Fitting an antibody Fv to a DUF1272 domain-containing protein

An arginine sits in a loop near the start of the target, a DUF1272 domain-containing protein, where both chains of an antibody Fv meet it.

Target sequence: MLEMRPDCERCGRDLPADKHGAFICSFECTFCADCADKLEERCPNCGGDLLDRPMREGPALAKFPASTERRHPGARG

Starting binder: VH: EVQLVQSGGGLVKPGGSLRLSCAASGIILDKFLISWVRQAPGKGLEWVSVIAQDDAIHYADSVKGRFTISRDNSKNTLYLQMNSLRAEDTAVYYCARENDWSKKSDAFAYWGQGTLVTVSS VL: DIQMTQSPSSLSASVGDRVTITCRASQSVVKFLNWYQQKPGKAPKLLIYAASSLQSGVPSRFSGSGSETEFTLTISSLHPDDFATYYCQQDLLIPSLTFGQGTKVEIK

Co-folded model of the target and the binder:
């Protein structure tokens, strides 16, 4: 199941699962659109593509909620 | 003419408070990454606090809980409220804004002139 | 945290010399590496962003190169105006904007 991560790994910006603008690599590293543009759509971890993340919303999101584990290092303090 | 004009520094005793201001003209602060960076006498540059493009706020561990960054977009002005000041906070404080959006860079292209804060008995 | 280490800490050179300053990151910063010049009593000035992009208004004798963990600032022919301290800075991880310790360039 696609892990809907809650934040940009580069800048820490919130990336709600029910909104557009998140970009992911094949390992689900997640970045906001601005950071993905600055990364030239390449994941700094695996070197692969960064592509638009599909949204999850409504009943699907209620049944299968997004991850709450923040990935940005600054969010961990 | 682009300017970041700083004010609010001075001499203060330990435990005291100061509010720094950084007024922008010729550039806007809204929706840009803007930051306070300090430099202790004879030392290098140290990041202090930032407001990100989405208004998220972050602090260096050394100032967390004591300093508060804010932005007043109607006045195009950045503030730093500094409370519970310590001797090690003595530094020149700079405000800085990231590069223009066309550069696709968060590098600090615009800097204020610097404001000296001295914390001494 | 990503640590940035500059070398050398200081150098002396003559006008017209080629000067090279190195910045090493403790982990890859891809190309998210900036260079600043600072003269005594003045604010820093952005020279290079994104490892190699020259900021507007900066003389073309300044250039940057490198990627990942190792970066170089080069002044192709040193001018008297280039007496300053130079800082590298990573901006891969926002807000953890880490500066190098600085390199002081003294002109003989």
């Amino acid at each position: 199941m696609l892990e809907m991560r809650p934040d940009c790994e580069r800048c820490g910006r919130d990336l709600p699962a029910d909104k557009h603008g998140a970009f992911i690599c094949s390992f689900e590293c997640t970045f906001c659109a601005d950071c993905a543009d600055k990364l030239e759509e390449r994941c700094p971890n695996c070197g692969g593509d960064l592509l638009d993340r599909p949204m999850r919303e409504g009943p699907a999101l209620a049944k299968f909620p997004a991850s709450t584990e923040r990935r940005h290092p600054g969010a961990r303090g | 003419e682009v300017q970041l004009v700083q004010s609010g520094g001075g001499l203060v005793k330990p435990g005291g408070s100061l509010r720094l201001s950084c007024a922008a003209s010729g550039i806007i602060l809204d929706k840009f990454l803007i930051s306070w960076v300090r430099q202790a006498p004879g030392k290098g540059l140290e990041w202090v606090s930032v407001i990100a493009q989405d208004d998220a706020i972050h602090y260096a561990d050394s100032v967390k809980g004591r300093f508060t960054i804010s932005r007043d977009n109607s006045k195009n002005t950045l503030y730093l409220q500094m409370n519970s000041l310590r001797a090690e906070d003595t530094a020149v404080y700079y405000c800085a804004r990231e590069n223009d959006w066309s550069k696709k860079s968060d590098a600090f292209a615009y800097w204020g002139q610097g404001t000296l804060v001295t914390v001494s008995s | 945290d990503i640590q940035m280490t500059q070398s050398p800490s200081s150098l002396s050179a003559s006008v017209g010399d080629r000067v090279t300053i190195t910045c090493r990151a403790s982990q890859s910063v891809v190309k998210f590496l900036n260079w600043y010049q600072q003269k005594p009593g003045k604010a820093p000035k952005l020279l290079i962003y994104a490892a190699s992009s020259l900021q507007s208004g900066v003389p073309s004798r300044f250039s940057g190169s490198g990627s990942e963990t190792e970066f170089t600032l080069t002044i192709s022919s040193l001018h008297p105006d280039d007496f300053a301290t130079y800082y590298c800075q990573q901006d891969l991880l926002i807000p953890s904007l880490t500066f190098g310790q600085g390199t002081k360039v003294e002109i003989k």

All structures and outcomes here are computed predictions, untested by experiment. H: and L: mark the binder's heavy and light chains, numbered sequentially, and unprefixed residues belong to the target. Each candidate is compared with the reference, the best design so far.

At the start, that arginine, Arg10, forms a salt bridge with H:Asp106, rests against L:Phe32 and hydrogen-bonds to the CDR-L3 backbone.

Problem: Is H:Asp106→Asn predicted to gain affinity?

Solution: No, predicted affinity falls. In CDR-H3, the aspartate pairs with Arg10 and Lys38. Asparagine is similar in size but neutral, and the candidate cannot be placed reliably on the target, suggesting that the charge matters.

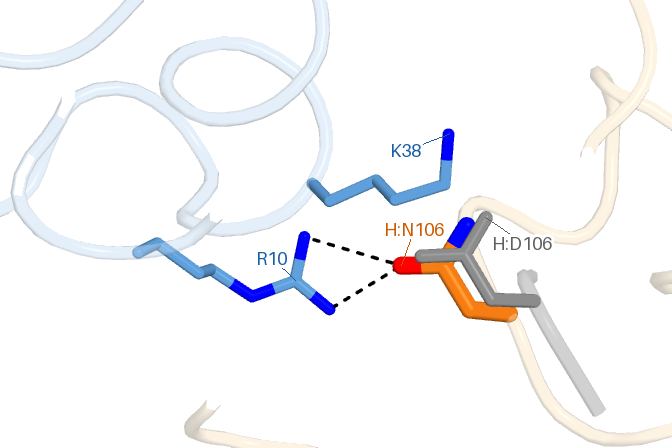
H:Asp106→Asn beside Arg10 and Lys38, with the old side chain gray, the new one orange and target residues blue. Here and below, any dashes link polar atoms that lie close in one sampled model; the text follows the consensus of the predictions, so the two can differ.

Problem: Is modelled binding worse or better with L:Ile94→Leu?

Solution: Neither; it is about the same. This CDR-L3 residue keeps its backbone hydrogen bonds to Arg10 and His72 and its packing against Cys11. Leucine also leans on Arg10, to no clear benefit, so isoleucine stays.

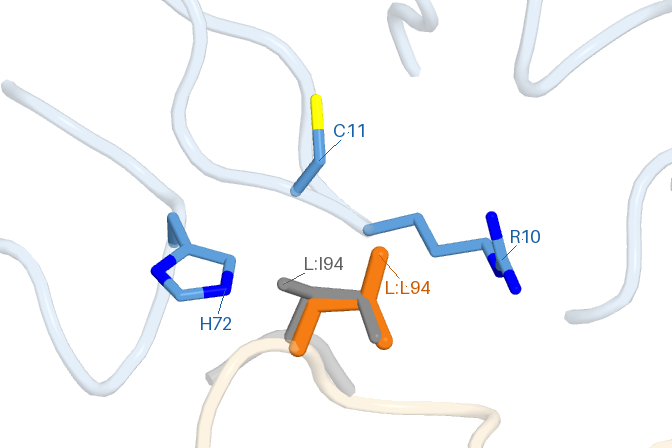
L:Ile94→Leu with Arg10, Cys11 and His72.

Problem: Is it true that L:Phe32→Leu + L:Leu92→Phe + L:Pro95→Arg would leave binding unaffected?

Solution: No, binding is predicted to drop. In the reference, the CDR-L1 ring of L:Phe32 lies against Arg10, Lys38 and Leu39, the L:Leu92 backbone bonds to Arg10, and L:Pro95 grazes His72. The candidate has no dependable pose. Losing the ring may hurt, but no single replacement can be blamed.

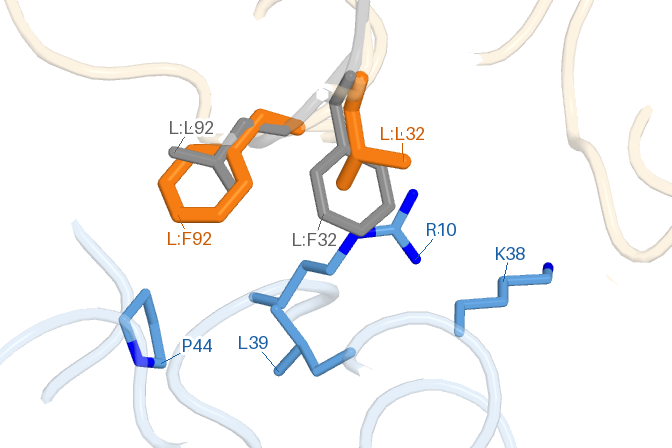
L:Phe32→Leu + L:Leu92→Phe, laid onto the reference pose near Arg10, Lys38, Leu39 and Pro44.

Problem: Is H:Asp54→Leu + L:Asp91→Tyr + L:Ile94→Tyr predicted to improve on the reference?

Solution: No, it is a step backward. It removes the CDR-H2 acid that pairs with Arg13 and puts bulky rings where the CDR-L3 backbone holds Arg10. Either could be costly, but the new geometry is too uncertain to tell.

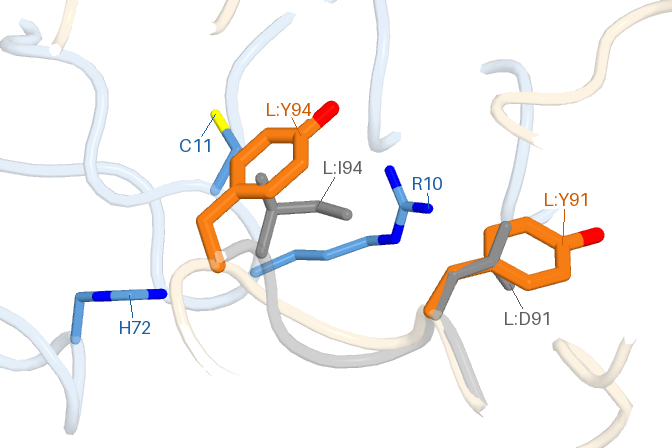
L:Asp91→Tyr + L:Ile94→Tyr, laid onto the reference pose near Arg10, Cys11 and His72.

Problem: What would you expect from H:Glu98→Trp?

Solution: Expect weaker binding, most likely. This CDR-H3 glutamate only brushes Lys38, and the candidate finds no convincing placement, so contacts explain little. A large neutral ring may suit the lysine's surroundings less than an acid does.

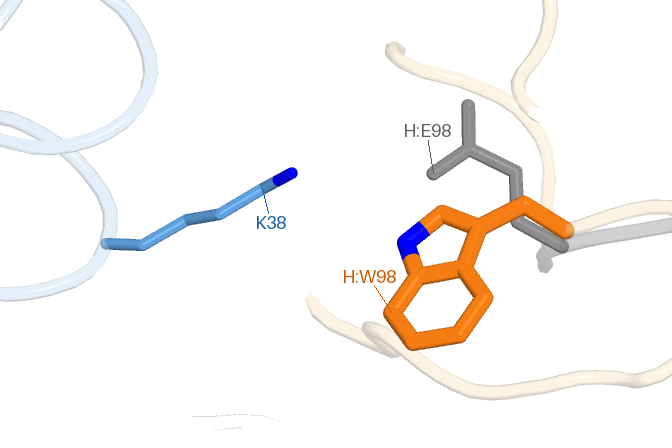
H:Glu98→Trp, laid onto the reference pose beside Lys38.

Problem: Suppose your budget covers only candidates that improve binding. Does L:Asp91→Glu qualify?

Solution: It doesn't; predicted binding goes down. The aspartate bonds to Arg10 through its backbone, and glutamate leaves the pose unresolved. Since the charge is preserved, the extra length may disturb CDR-L3.

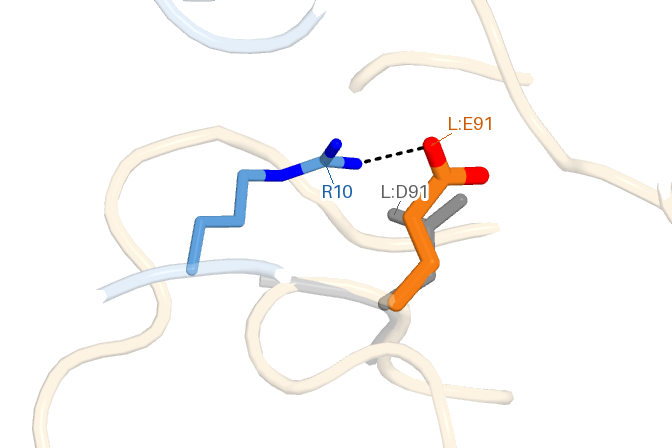
L:Asp91→Glu beside Arg10.

Problem: Does H:Lys104→Arg + L:Leu92→Phe + L:Ile94→Leu gain affinity?

Solution: Yes, predicted affinity improves greatly, and this becomes the reference. In CDR-H3, arginine keeps lysine's salt bridge to the helical Asp37, bonds to that residue's backbone and reaches Glu41, as its broad charged tip allows. L:Phe92 retains the backbone bond to Arg10 and adds packing against Arg10 and Pro44. L:Leu94 touches Arg10, and neighbouring L:Leu93 settles against His72. L:Ile94→Leu alone is neutral, which points to the other replacements or to the combination.

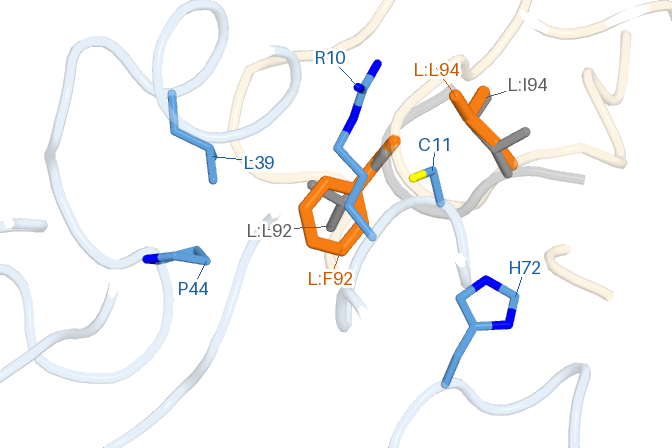
L:Leu92→Phe + L:Ile94→Leu with Arg10, Cys11, Leu39, Pro44 and His72.

Problem: Is modelled binding worse or better with H:His58→Phe + H:Ser105→Gly + L:Pro95→Gly?

Solution: Much worse. H:His58 in CDR-H2 and L:Pro95 in CDR-L3 have no lasting target contact, and H:Ser105 in CDR-H3 only skims Lys38. Glycines may loosen the loops, but without a trustworthy pose the contacts cannot explain the loss.

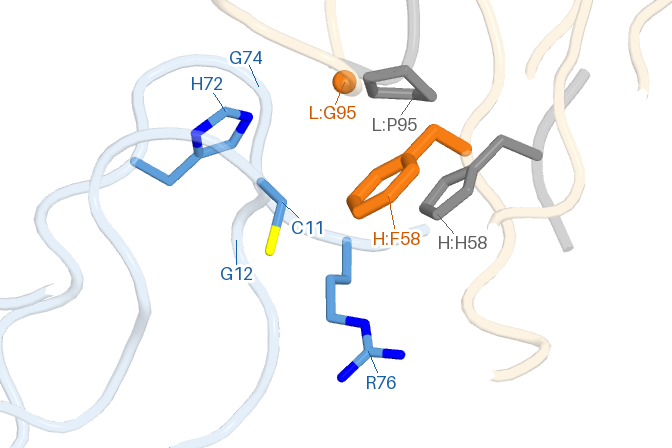
H:His58→Phe + L:Pro95→Gly with Cys11, Gly12, His72, Gly74 and Arg76.

Problem: Is it true that H:Gln53→Lys would leave binding unaffected?

Solution: Yes, predicted binding is essentially unaffected. The CDR-H2 glutamine hovers near Arg13, Asp34 and Lys38, whereas lysine forms a salt bridge with Asp34. The positive neighbours may offset that attraction. Glutamine stays.

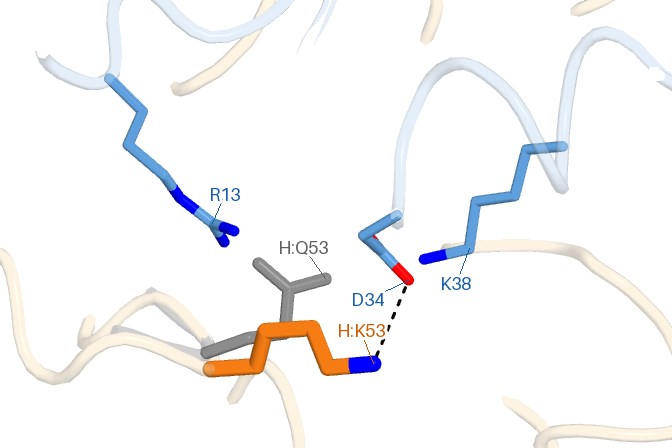
H:Gln53→Lys among Arg13, Asp34 and Lys38.

Problem: Is H:Ala56→Val + H:His58→Phe + L:Pro95→Gly predicted to improve on the reference?

Solution: Yes, by a wide margin, and it becomes the reference. None of the old residues holds the target steadily. Now H:Val56 packs against Arg13, the L:Gly95 backbone bonds to His72, and H:Phe58 nestles among Gly12, His72, Gly74, Ala75 and Arg76. Also in CDR-H2, H:Ile57 and H:Tyr59 pair backbone to backbone with Gly77 and Ala75, and H:Gln53 bonds to Arg13.

These gains apparently outweigh the loss of a salt bridge from H:Glu98 to Lys38 and of some packing on Lys38 and Arg10. The same phenylalanine and glycine fare badly alongside H:Ser105→Gly, so context matters: keeping the serine, adding the valine, or both may make the difference.

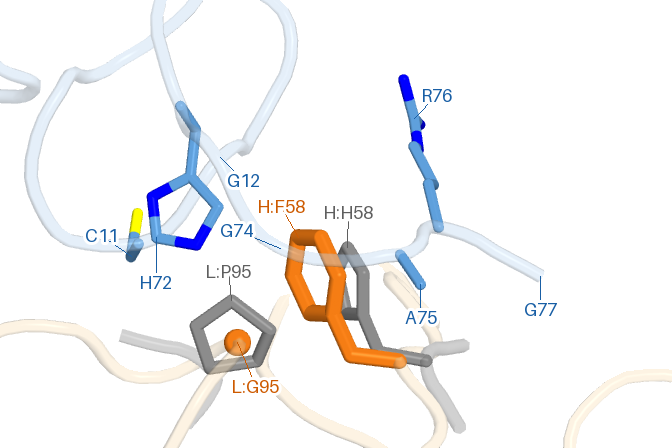
H:His58→Phe + L:Pro95→Gly near Gly12, His72 and Gly74 through Gly77, with the old binder laid onto the new pose.

Problem: What would you expect from H:Tyr59→Lys + L:Phe32→Tyr + L:Leu94→Thr?

Solution: Expect far weaker binding. In the reference, H:Tyr59 holds Ala75 and Gly77, L:Phe32 covers Arg10, Lys38 and Leu39, and L:Leu94 lies against Arg10 and Cys11. Each replacement adds polarity at a packing site, which may be why no clear pose emerges, though their effects cannot be separated.

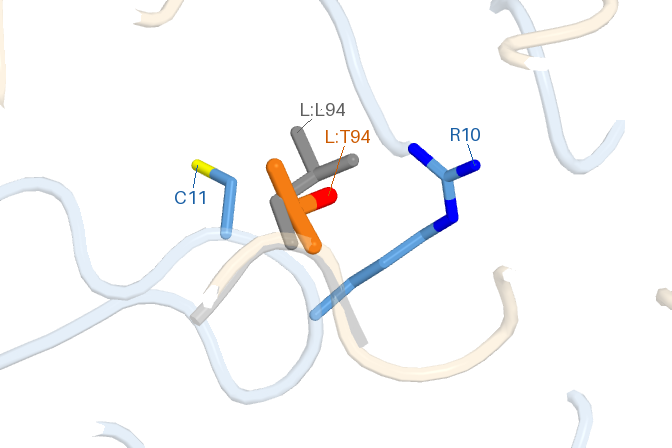
L:Leu94→Thr beside Arg10 and Cys11.

Problem: If only improved binding earns a place, does H:Ala52→Met qualify?

Solution: It qualifies; computed binding goes up, and this becomes the reference. Alanine makes no steady contact from this CDR-H2 position, whereas the long, flexible methionine reaches Cys11. That nonpolar packing plausibly outweighs the lost hydrogen bond between H:Gln53 and Arg13.

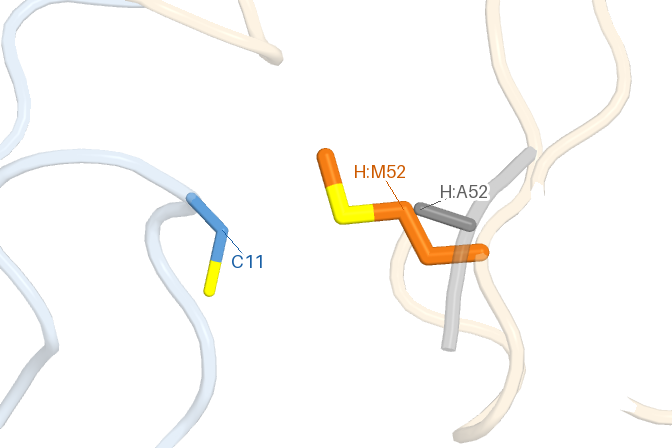
H:Ala52→Met beside Cys11.

Problem: Does H:Gln53→Lys + H:Phe58→His + L:Leu94→Ile gain affinity?

Solution: No, it reduces predicted affinity. Lysine puts a positive charge close to Arg13, where glutamine packs. Histidine bonds to the Cys11 backbone but gives up phenylalanine's broad packing, and the neighbouring backbone bonds to Ala75 and Gly77 vanish. Isoleucine keeps leucine's contacts and adds a backbone bond to His72. Repulsion and release of the target's tail are therefore the likelier causes.

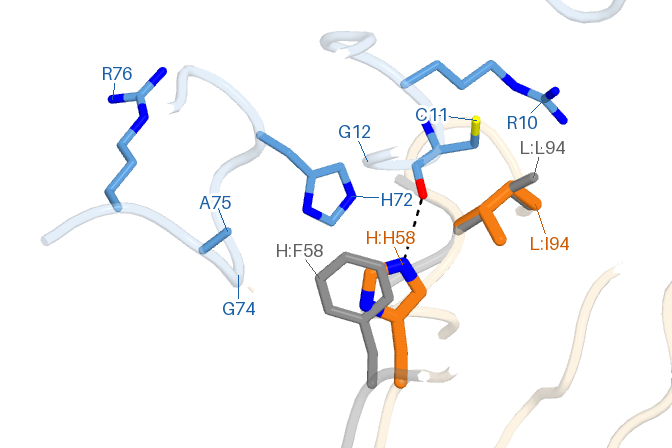
H:Phe58→His + L:Leu94→Ile with Arg10 through Gly12, His72 and Gly74 through Arg76.

Problem: Is modelled binding worse or better with L:Phe92→Asp?

Solution: Far worse. Phenylalanine rests on Pro44 while its backbone bonds to Arg10; aspartate yields no credible pose. An acid near arginine sounds attractive, but this side chain seems to need nonpolar bulk, as leucine and phenylalanine provide.

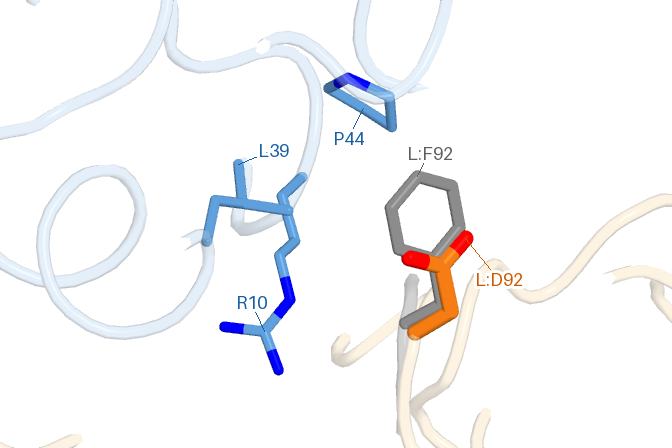
L:Phe92→Asp with Arg10, Leu39 and Pro44.

Problem: Is it true that H:Ile57→Pro + H:Asp106→Glu + L:Ser96→Asn would leave binding unaffected?

Solution: No, binding is expected to drop. Proline keeps the backbone bond to Gly77, glutamate keeps the salt bridges to Arg10 and Lys38, and both add packing. Like aspartate, glutamate sits near the negative Asp34. In CDR-L3, L:Asn96 trades a glancing contact with His72 for one with Gly74, and L:Gly95 loses its bond to His72. That loss may contribute, but the contacts give no clear explanation.

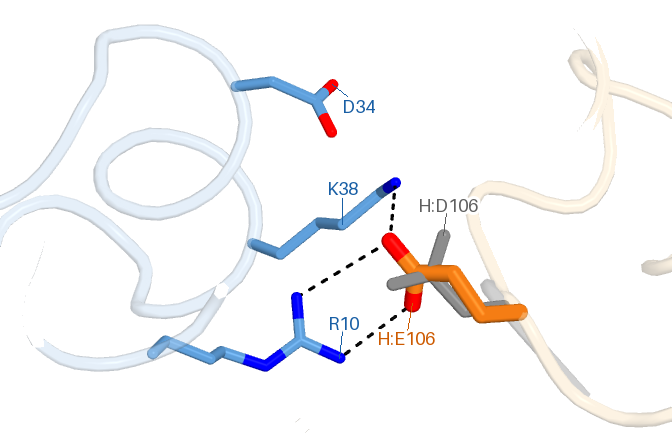
H:Asp106→Glu among Arg10, Asp34 and Lys38.

Problem: Is H:Phe58→Val predicted to improve on the reference?

Solution: No, it is a long step backward. Valine scarcely reaches His72 and Gly74, and H:Ile57 and H:Tyr59 lose their hold on Gly77 and Ala75. This lone replacement suggests that nonpolar character is insufficient: the large ring appears to keep the tail in place.

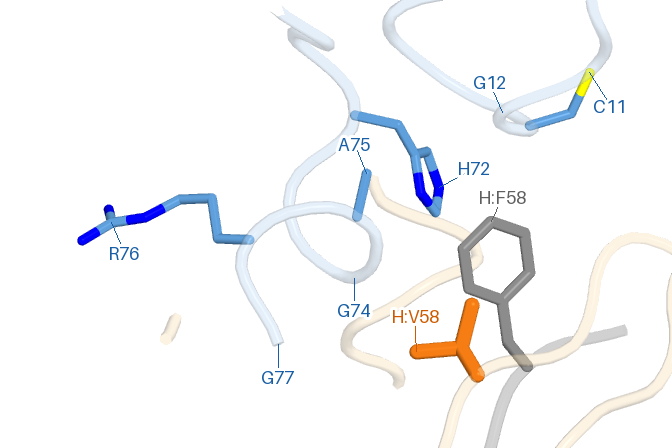
H:Phe58→Val with Gly12, His72 and Gly74 through Gly77.

The best design carries H:Ala52→Met + H:Ala56→Val + H:His58→Phe + H:Lys104→Arg + L:Leu92→Phe + L:Ile94→Leu + L:Pro95→Gly. It is predicted to bind far better than the start, with a confidently modelled interface.

Final binder: VH: EVQLVQSGGGLVKPGGSLRLSCAASGIILDKFLISWVRQAPGKGLEWVSVIMQDDVIFYADSVKGRFTISRDNSKNTLYLQMNSLRAEDTAVYYCARENDWSKRSDAFAYWGQGTLVTVSS VL: DIQMTQSPSSLSASVGDRVTITCRASQSVVKFLNWYQQKPGKAPKLLIYAASSLQSGVPSRFSGSGSETEFTLTISSLHPDDFATYYCQQDFLLGSLTFGQGTKVEIK

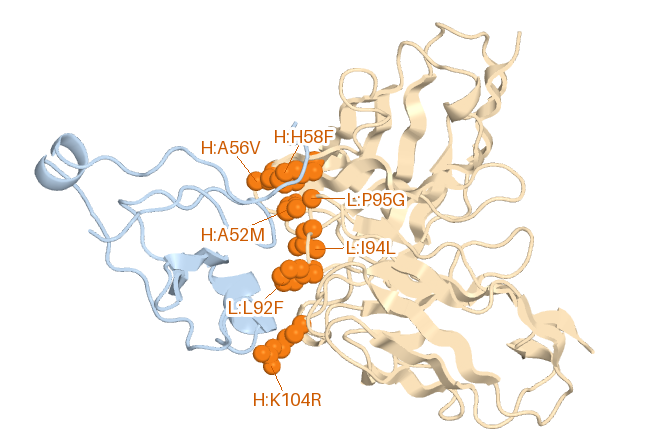
The whole final complex, target pale blue and binder pale orange, with side chains that differ from the start as orange spheres.

For this target, the predictions favor enclosing Arg10 with the CDR-L3 backbone, a phenyl ring at L:32 and an aspartate at H:106 that also reaches Lys38. They favor opposite charges nearby, with H:Asp54 facing Arg13 and H:Arg104 facing Asp37. Nonpolar side chains suit L:92 against Pro44, H:56 against Arg13, and H:52 and L:94 against Cys11. Phenylalanine at H:58 appears to secure the tail for backbone pairing, accompanied by glycine at L:95.

The predictions argue against neutralizing H:106, lengthening L:Asp91, placing tryptophan at H:98 or an acid at L:92, and shrinking H:Phe58. Less certainly, because the evidence comes from combined replacements, they also discourage glycine at H:105 and added polarity at the packing sites.